# Mutating a nanobody against a putative Se/S carrier protein

The target is a putative Se/S carrier protein-like domain-containing protein from Eubacteriales.

Target sequence: MIYLSFYTTTHSMQGEAEAKKRGVNAALCPTPRRIGGSCSLSLRFDGPDAESAGRAFFDSMTVPCTLYRMEGEEPERLAHRDA

Starting nanobody, numbered sequentially rather than by an antibody scheme: DVQLVESGGGLVQAGGSLRLSCAASGFTVSTSDLYWGRQAPGKGREWVSGISGSDGTTAYASSVKGRFTISRDNAKNTLYLQMNNLKPEDTALYYCVKEDPPEGDDGDYHGAVEYWGQGTQVTVSS

A model of the two together, with the target as the first chain:
């Protein structure tokens, strides 16, 4: 599963609004427990293109965020942007 | 000092409606990042709905979209959650949260600074 986490729930909300505008298959979800240091709300990218869509979305964001791949309960940080 | 006081909870039958209020002091509701969360007995906290202070963008958890509406009244400095078509799984302690951005950009980021209300109980009977 591919997740994009933000520092605030407001950033996550704005991310969902942008994903809807672009027609990207992403939805707000609770942040997985093993992903620390972020707010309680993240974007989950769904479907067969989830990783490529998540990467493209991350690259277009201008706010602090972190892209993760979750395999089971183990997070792998794919990319990170500082504040 | 920041204070949040929730009210409007209660016992309601499935299919019913409630409107929750979050009276705020120490900050301006219309320009703040705010959200409603809930916690069912024995469960973790769940984000329900939020509203952005910067542009008023609203968002909802998928479990409540189409049934719940977040709003605010700037004259009363109060945040609201209108809950329609309530279901037993909506039973929880509902609380409002003010969210401030984290300080610093040194790479040791911690999550947002959050201020919490005490919560108001919503119980939906079948």
């Amino acid at each position: 599963m591919i997740y994009l986490s933000f520092y605030t729930t407001t950033h996550s909300m704005q991310g969902e609004a942008e994903a809807k505008k672009r027609g990207v298959n992403a939805a707000l979800c609770p942040t997985p427990r093993r992903i620390g240091g972020s707010c309680s709300l993240s974007l989950r990218f769904d479907g067969p293109d989830a990783e490529s869509a998540g990467r493209a979305f991350f690259d277009s964001m201008t706010v602090p965020c972190t892209l993760y791949r979750m395999e089971g309960e183990e997070p792998e940080r794919l990319a990170h942007r500082d504040a | 000092d920041v204070q949040l006081v929730e009210s409007g909870g209660g016992l309601v039958q499935a299919g019913g409606s409630l409107r929750l209020s979050c009276a705020a002091s120490g900050f301006t509701v219309s320009t703040s990042d705010l959200y409603w969360g809930r916690q069912a007995p024995g469960k973790g906290r769940e984000w329900v709905s939020g509203i952005s202070g910067s542009d008023g963008t609203t968002a909802y958890a998928s479990s409540v979209k189409g049934r719940f509406t977040i709003s605010r009244d700037n004259a009363k400095n109060t945040l609201y959650l209108q809950m329609n078509n309530l279901k037993p799984e909506d039973t929880a302690l509902y609380y409002c949260v003010k969210e401030d951005p984290p300080e610093g950009d040194d790479g040791d980021y911690h999550g947002a600074v959050e201020y919490w209300g005490q919560g108001t109980q919503v119980t939906v009977s079948s």

All structures and binding effects here are computed, not measured.

## Variant 1

Y35N+G50W+P101H+P102V makes predicted binding far weaker. In the starting nanobody, CDR1 Tyr35 rests against target Thr9, CDR2 Gly50 grazes target Met13, and CDR3 Pro102 meets target Tyr7, while the neighbouring Pro101 has no stable contact. The variant cannot be placed on the target with confidence. Tryptophan may be too large for the space around the glycine, but four simultaneous mutations leave the cause open.

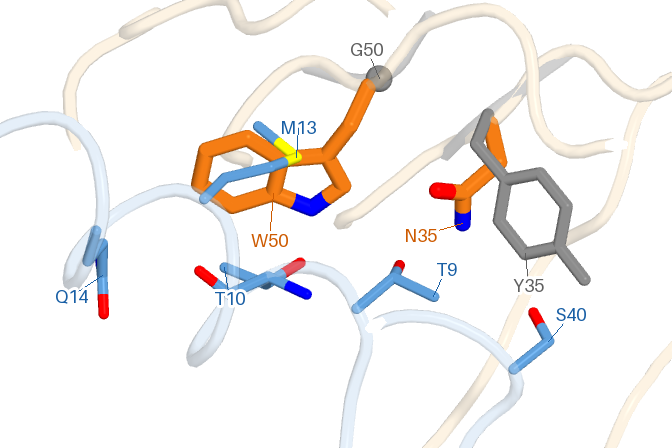
G50W and Y35N laid onto the starting pose near target Thr9, Thr10, Met13, Gln14 and Ser40, with old side chains gray, new ones orange and target residues blue. Only one of the repeated predictions is pictured each time, with dashes for its possible hydrogen bonds; the text goes by what most predictions agree on, which may be fewer bonds.

## Variant 2

After D33N, predicted binding of the target improves. Asp33 in CDR1 both lies against target Thr10 and hydrogen-bonds to it. Asn33 keeps the packing without the bond, and the binder's Tyr35 loosens its contact with target Thr9. These contacts do not explain the gain, though a neutral amide may cost less to withdraw from water than a charged carboxylate. D33N is carried forward.

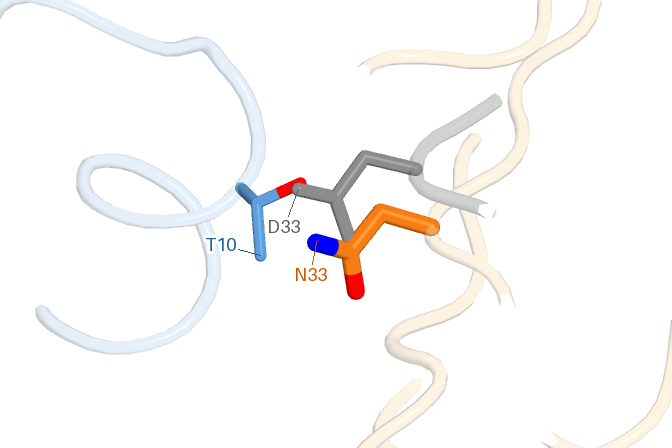
D33N beside target Thr10.

## Variant 3

With the best design so far as the baseline, Y35R sharply lowers predicted affinity. Tyr35 in CDR1 now only brushes target Thr9, yet with arginine there, no reliable complex emerges. A flexible, charged side chain is probably a poor substitute for the aromatic ring, and the tyrosine stays.

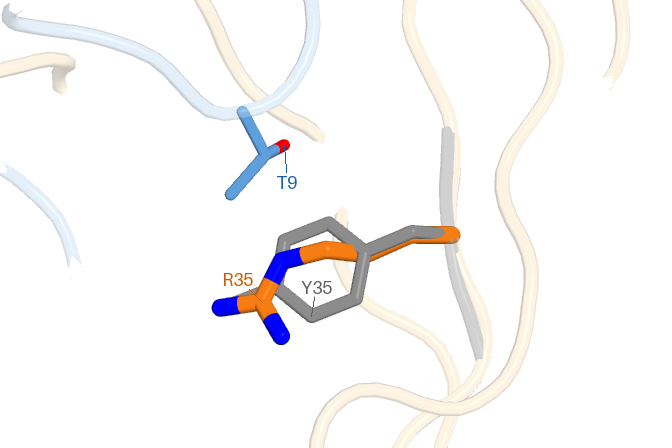
Y35R laid onto the earlier design's pose, next to target Thr9.

## Variant 4

The next mutation is Y35S, and the result is predicted to bind far more loosely than the best design so far. The light contact with target Thr9 again gives way to an uncertain placement. Serine is uncharged and keeps a hydroxyl, so the missing ring is the likelier cause. It may support the nanobody's own binding surface.

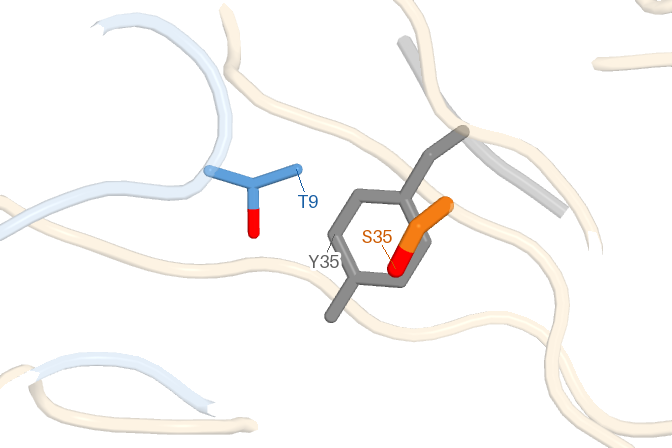
Y35S beside target Thr9.

## Variant 5

Variant H110R behaves in the model as a binder roughly equivalent to the best design so far. His110 in CDR3 makes no lasting contact, and the longer arginine just reaches target Tyr7. Arginine can stack on aromatic rings, but so glancing an approach seems to add little. The mutation is not adopted.

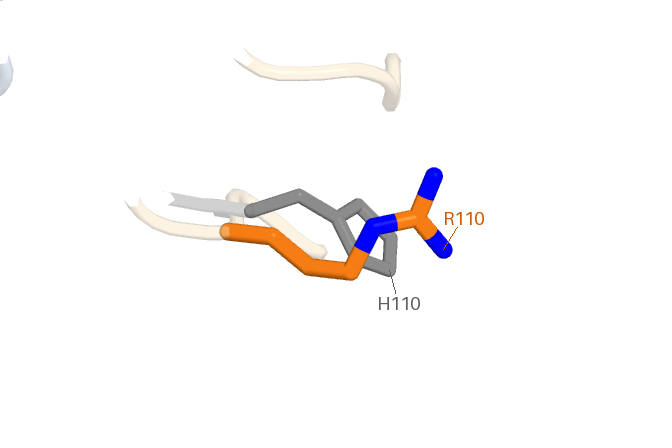
H110R, with no target residue near enough to draw.

## Variant 6

For N33D+Y35N, the model returns severely impaired binding. These CDR1 positions previously lay against target Thr10 and skimmed target Thr9, respectively; now the complex has no dependable arrangement. N33D simply undoes the earlier gain, so the size of the loss suggests that removing the Tyr35 ring hurts here too. Neither mutation is kept.

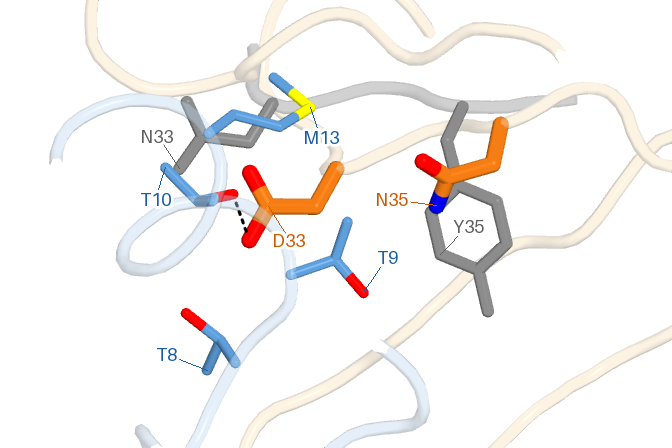
N33D and Y35N with target Thr8, Thr9, Thr10 and Met13.

## Variant 7

S52T+T57I makes predicted binding stronger. In CDR2, Ser52 hydrogen-bonds to target Gln14, whereas Thr52, with its extra methyl group, sits against target Thr10 and Met13. The binder's Thr57 only skims target Met13 and Ala17, whereas Ile57 settles onto target Gln14 and Ala17.

This helical part of the target appears to reward nonpolar packing, even at the price of a hydrogen bond. The share of each mutation is unknown, and both are carried forward.

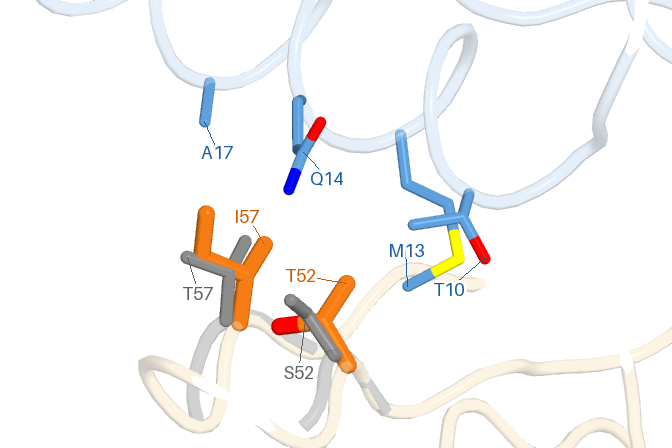
S52T and T57I with target Thr10, Met13, Gln14 and Ala17.

## Variant 8

After I57T+E103Y+D106S+D108Y, modelled binding deteriorates. Restoring Thr57 in CDR2 trades packing against target Gln14 and Ala17 for faint contact with Met13 and Ala17, and the binder's Thr52 loses its hold on target Met13. None of the original CDR3 residues engages the target steadily, and of their replacements only Tyr103 does, at target Ala83. The lost CDR2 packing plausibly outweighs that addition, and the variant is dropped.

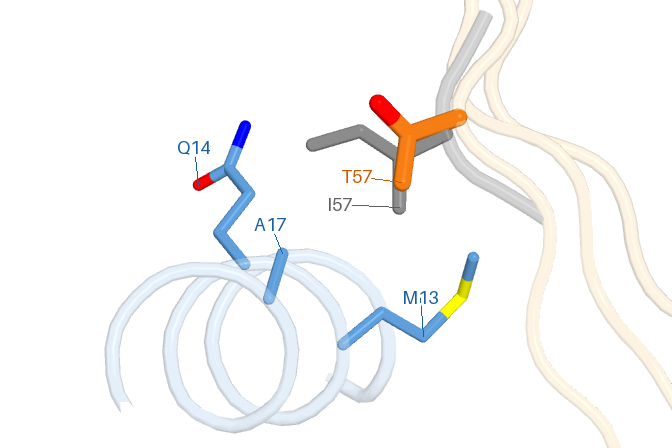
I57T with target Met13, Gln14 and Ala17.

## Variant 9

Compared with the best design so far, V113I keeps predicted affinity at about the baseline. Neither valine nor isoleucine at this CDR3 position has a persistent contact with the target, so the added carbon presumably finds nothing there to cover. Val113 stays.

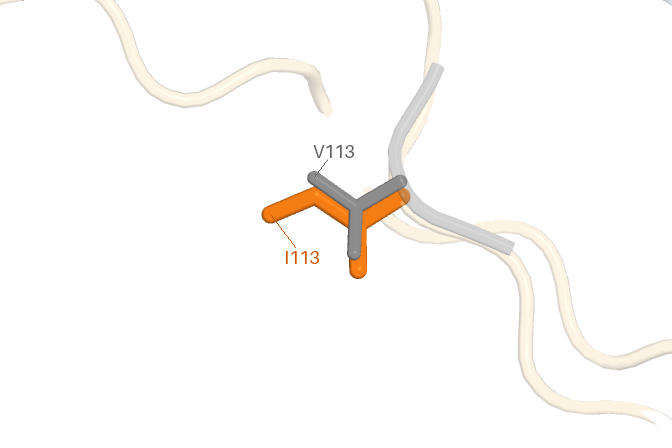
V113I, with no target residue within drawing distance.

## Variant 10

Under evaluation next is G50F+S54Q, which is expected to bind far more loosely than the best design so far. In CDR2, Gly50 lies just within reach of target Met13, and Ser54 of target Gln14. The variant has no trustworthy pose. As in variant 1, a bulky ring replaces the glycine, which suggests crowding, although Gln54 could contribute. Both mutations are discarded.

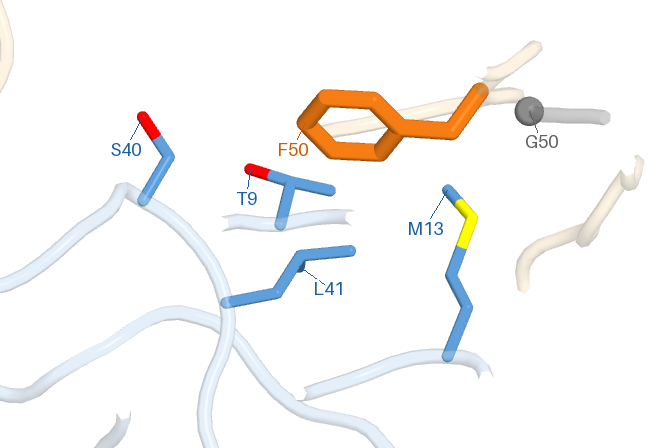
G50F with target Thr9, Met13, Ser40 and Leu41.

## Variant 11

Variant N33D+T52S behaves as a compromised binder in the prediction. Asp33 in CDR1 still lies against target Thr10 but brings back the charge. Ser52 in CDR2 regains its hydrogen bond to target Gln14 while giving up target Thr10 and Met13, and the binder's Ile57 no longer presses on that glutamine. The result fits a preference for neutral side chains that pack closely here, so Asn33 and Thr52 remain.

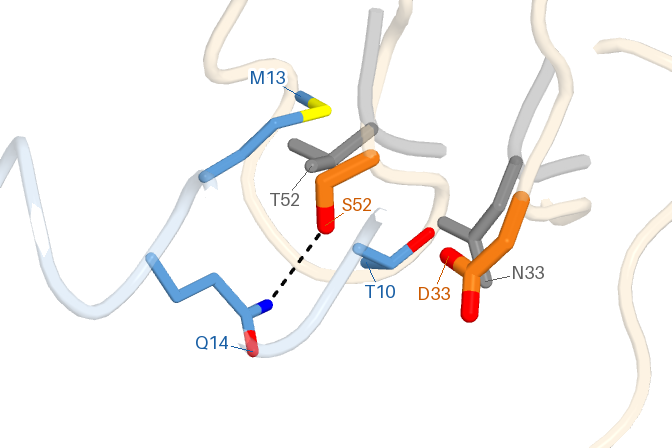
T52S and N33D with target Thr10, Met13 and Gln14.

## Variant 12

The computed result for G50Y+I51N+Y109L+G111P is greatly impaired binding. Beforehand, CDR2 Gly50 and Ile51 graze target Met13, while in CDR3 Tyr109 leans on target Tyr7 and Pro64, and Gly111 brushes the same Tyr7. Afterwards, the model finds no convincing placement. Another aromatic at position 50 is a suspect, but so are the loss of the Tyr109 ring and a backbone stiffened by proline. Nothing is kept.

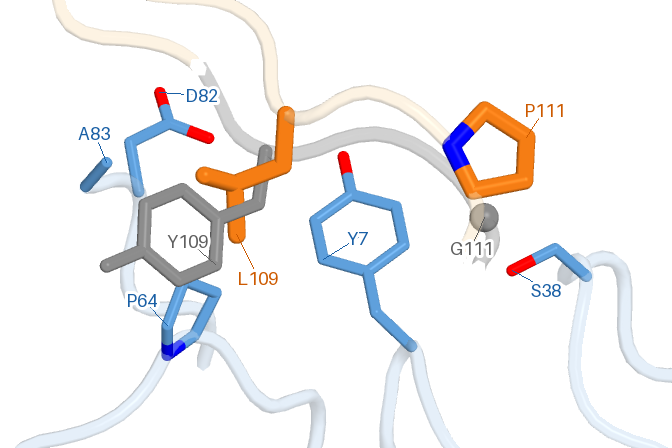
Y109L and G111P with target Tyr7, Ser38, Pro64, Asp82 and Ala83.

## Variant 13

I51L+T58L+E99D+D108E makes modelled binding much weaker. Glu99 in CDR3 packs against target Thr8 and Thr9 and hydrogen-bonds to both the backbone and side chains of target Thr9 and Thr10. Asp99, one carbon shorter, keeps the backbone bonds and the bond to the Thr9 side chain, but loses the packing and the bond to the Thr10 side chain.

Elsewhere in the binder, position 51 still grazes target Met13, position 58 loses its faint contact with it, and position 108 stays disengaged. Shortening Glu99 is thus the likeliest cause, though it is not tested alone. The variant is set aside.

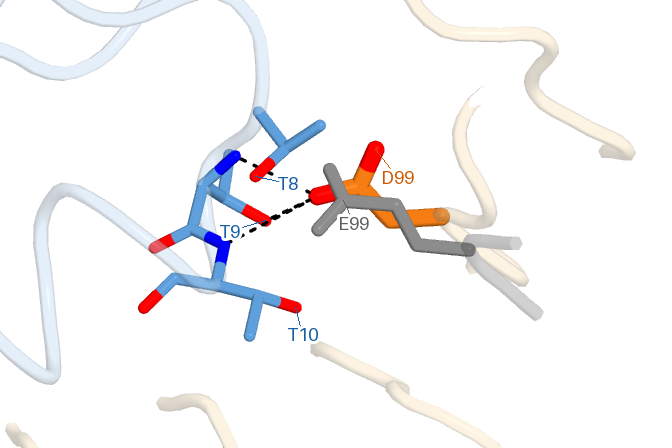
E99D with target Thr8, Thr9 and Thr10.

## Variant 14

After T58I+H110R+G111F+A112P, computed binding improves. In CDR3, Gly111 only brushes target Tyr7, whereas Phe111 covers it along with target Gly37 and Ser38. Arg110, unlike the histidine, also rests on that tyrosine, and Pro112 keeps the alanine's contact with target Thr8. In CDR2, position 58 remains marginal to target Met13, but Ile57 now packs against this methionine.

The new ring plausibly fills space beside the target's loops, and proline may steady CDR3. H110R alone made little difference in variant 5, so any benefit from it may depend on its neighbours. All four mutations are carried forward.

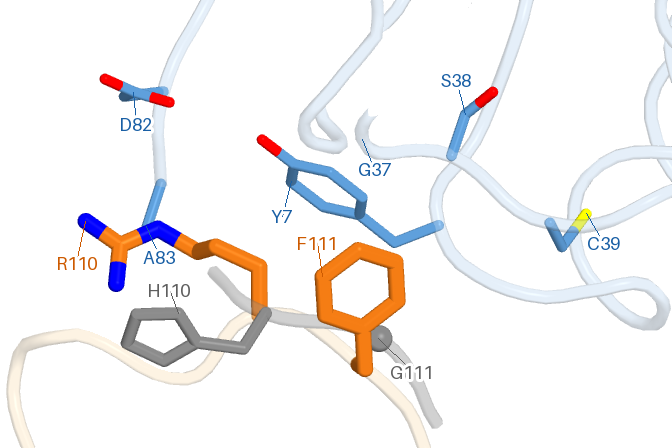
G111F and H110R with target Tyr7, Gly37, Ser38, Cys39, Asp82 and Ala83.

## Variant 15

Against the best design so far, Y35F leaves predicted affinity about level. Phenylalanine at this CDR1 position touches target Thr9 as lightly as tyrosine does. Set beside the large losses with arginine and serine, this suggests that the ring matters and the hydroxyl is dispensable. With no clear gain, Tyr35 stays.

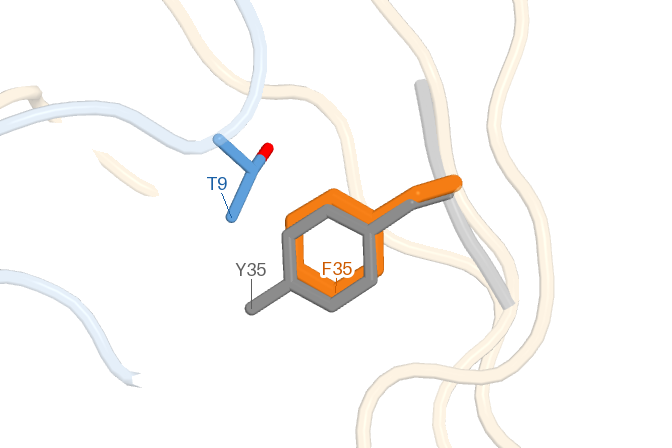
Y35F beside target Thr9.

## Variant 16

Here the mutation is I51Y, and the result is predicted to bind about as tightly as the best design so far. Either residue at this CDR2 position makes only glancing contact with target Met13, so the extra bulk probably lies outside the interface. Ile51 is retained.

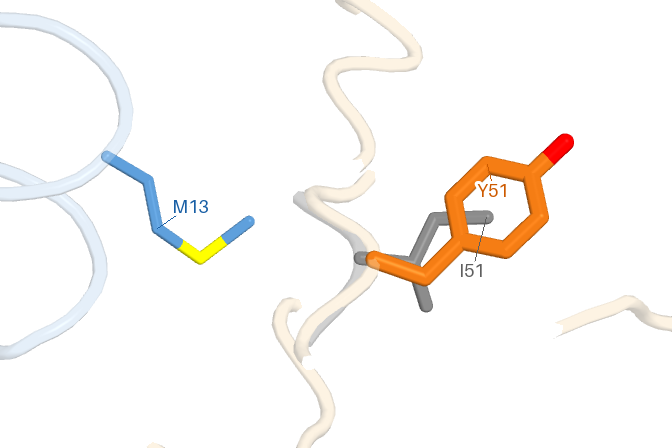
I51Y beside target Met13.

## Variant 17

Variant T52D+I58T+R110H+F111G is modelled as a poorer binder than the best design so far. In CDR3, His110 and Gly111 give up the packing around target Tyr7, Gly37 and Ser38. In CDR2, Asp52 hydrogen-bonds to target Gln14 instead of lying against Thr10 and Met13, while position 58 still skims that methionine. The binder's Asp55 also loses its hydrogen bond to target Gln14, and Ile57 its packing against target Met13 and Gln14. Losses in both loops probably contribute, and the variant is not kept.

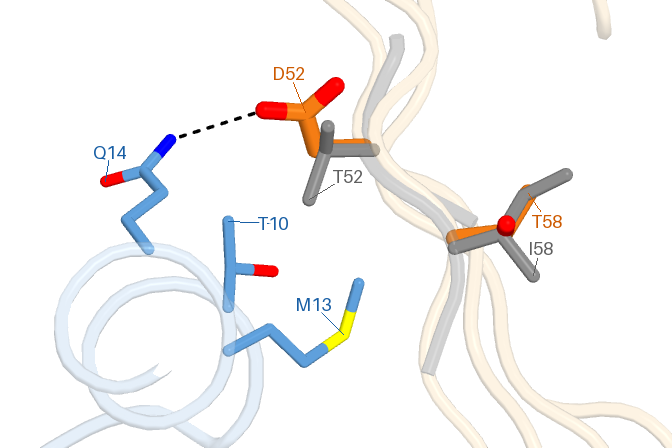
T52D and I58T with target Thr10, Met13 and Gln14.

## What this target wants from a binder

The best design overall is variant 14, which carries D33N+S52T+T57I+T58I+H110R+G111F+A112P. It is predicted to bind far better than the starting nanobody, and its interface is modelled with confidence.

Final sequence: DVQLVESGGGLVQAGGSLRLSCAASGFTVSTSNLYWGRQAPGKGREWVSGITGSDGIIAYASSVKGRFTISRDNAKNTLYLQMNNLKPEDTALYYCVKEDPPEGDDGDYRFPVEYWGQGTQVTVSS

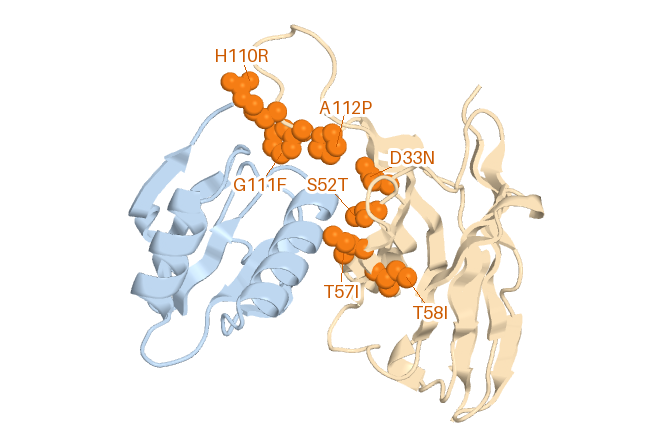
The final complex, with the target pale blue, the binder pale orange and side chains that differ from the start as orange spheres.

The predictions favor a polar anchor surrounded by close packing. The anchor is the binder's Glu99, long enough to lie along target Thr8 and Thr9 while hydrogen-bonding to Thr9 and Thr10. Beside target Thr10, neutral asparagine is preferred to aspartate at binder position 33.

Over the target's helical surface, from Thr10 to Ala17, they favor the branched pair Thr52 and Ile57. The binder's Ala59 adds contact with target Met13, and its Asp55 bonds to target Gln14. Framework Trp47, never varied, spans target Thr9, Met13, Leu28 and Leu41. At the target's loops around Tyr7, Thr8, Gly37 and Ser38, the favored CDR3 combination is a long Arg110, an aromatic Phe111 and a rigid Pro112.

The predictions argue against removing the aromatic ring at binder position 35, however slight its contact looks. On the less direct evidence of combined mutations, they also disfavor a bulky ring in place of Gly50, shortening Glu99, and exchanging the packing of Thr52 for a hydrogen bond from serine or aspartate.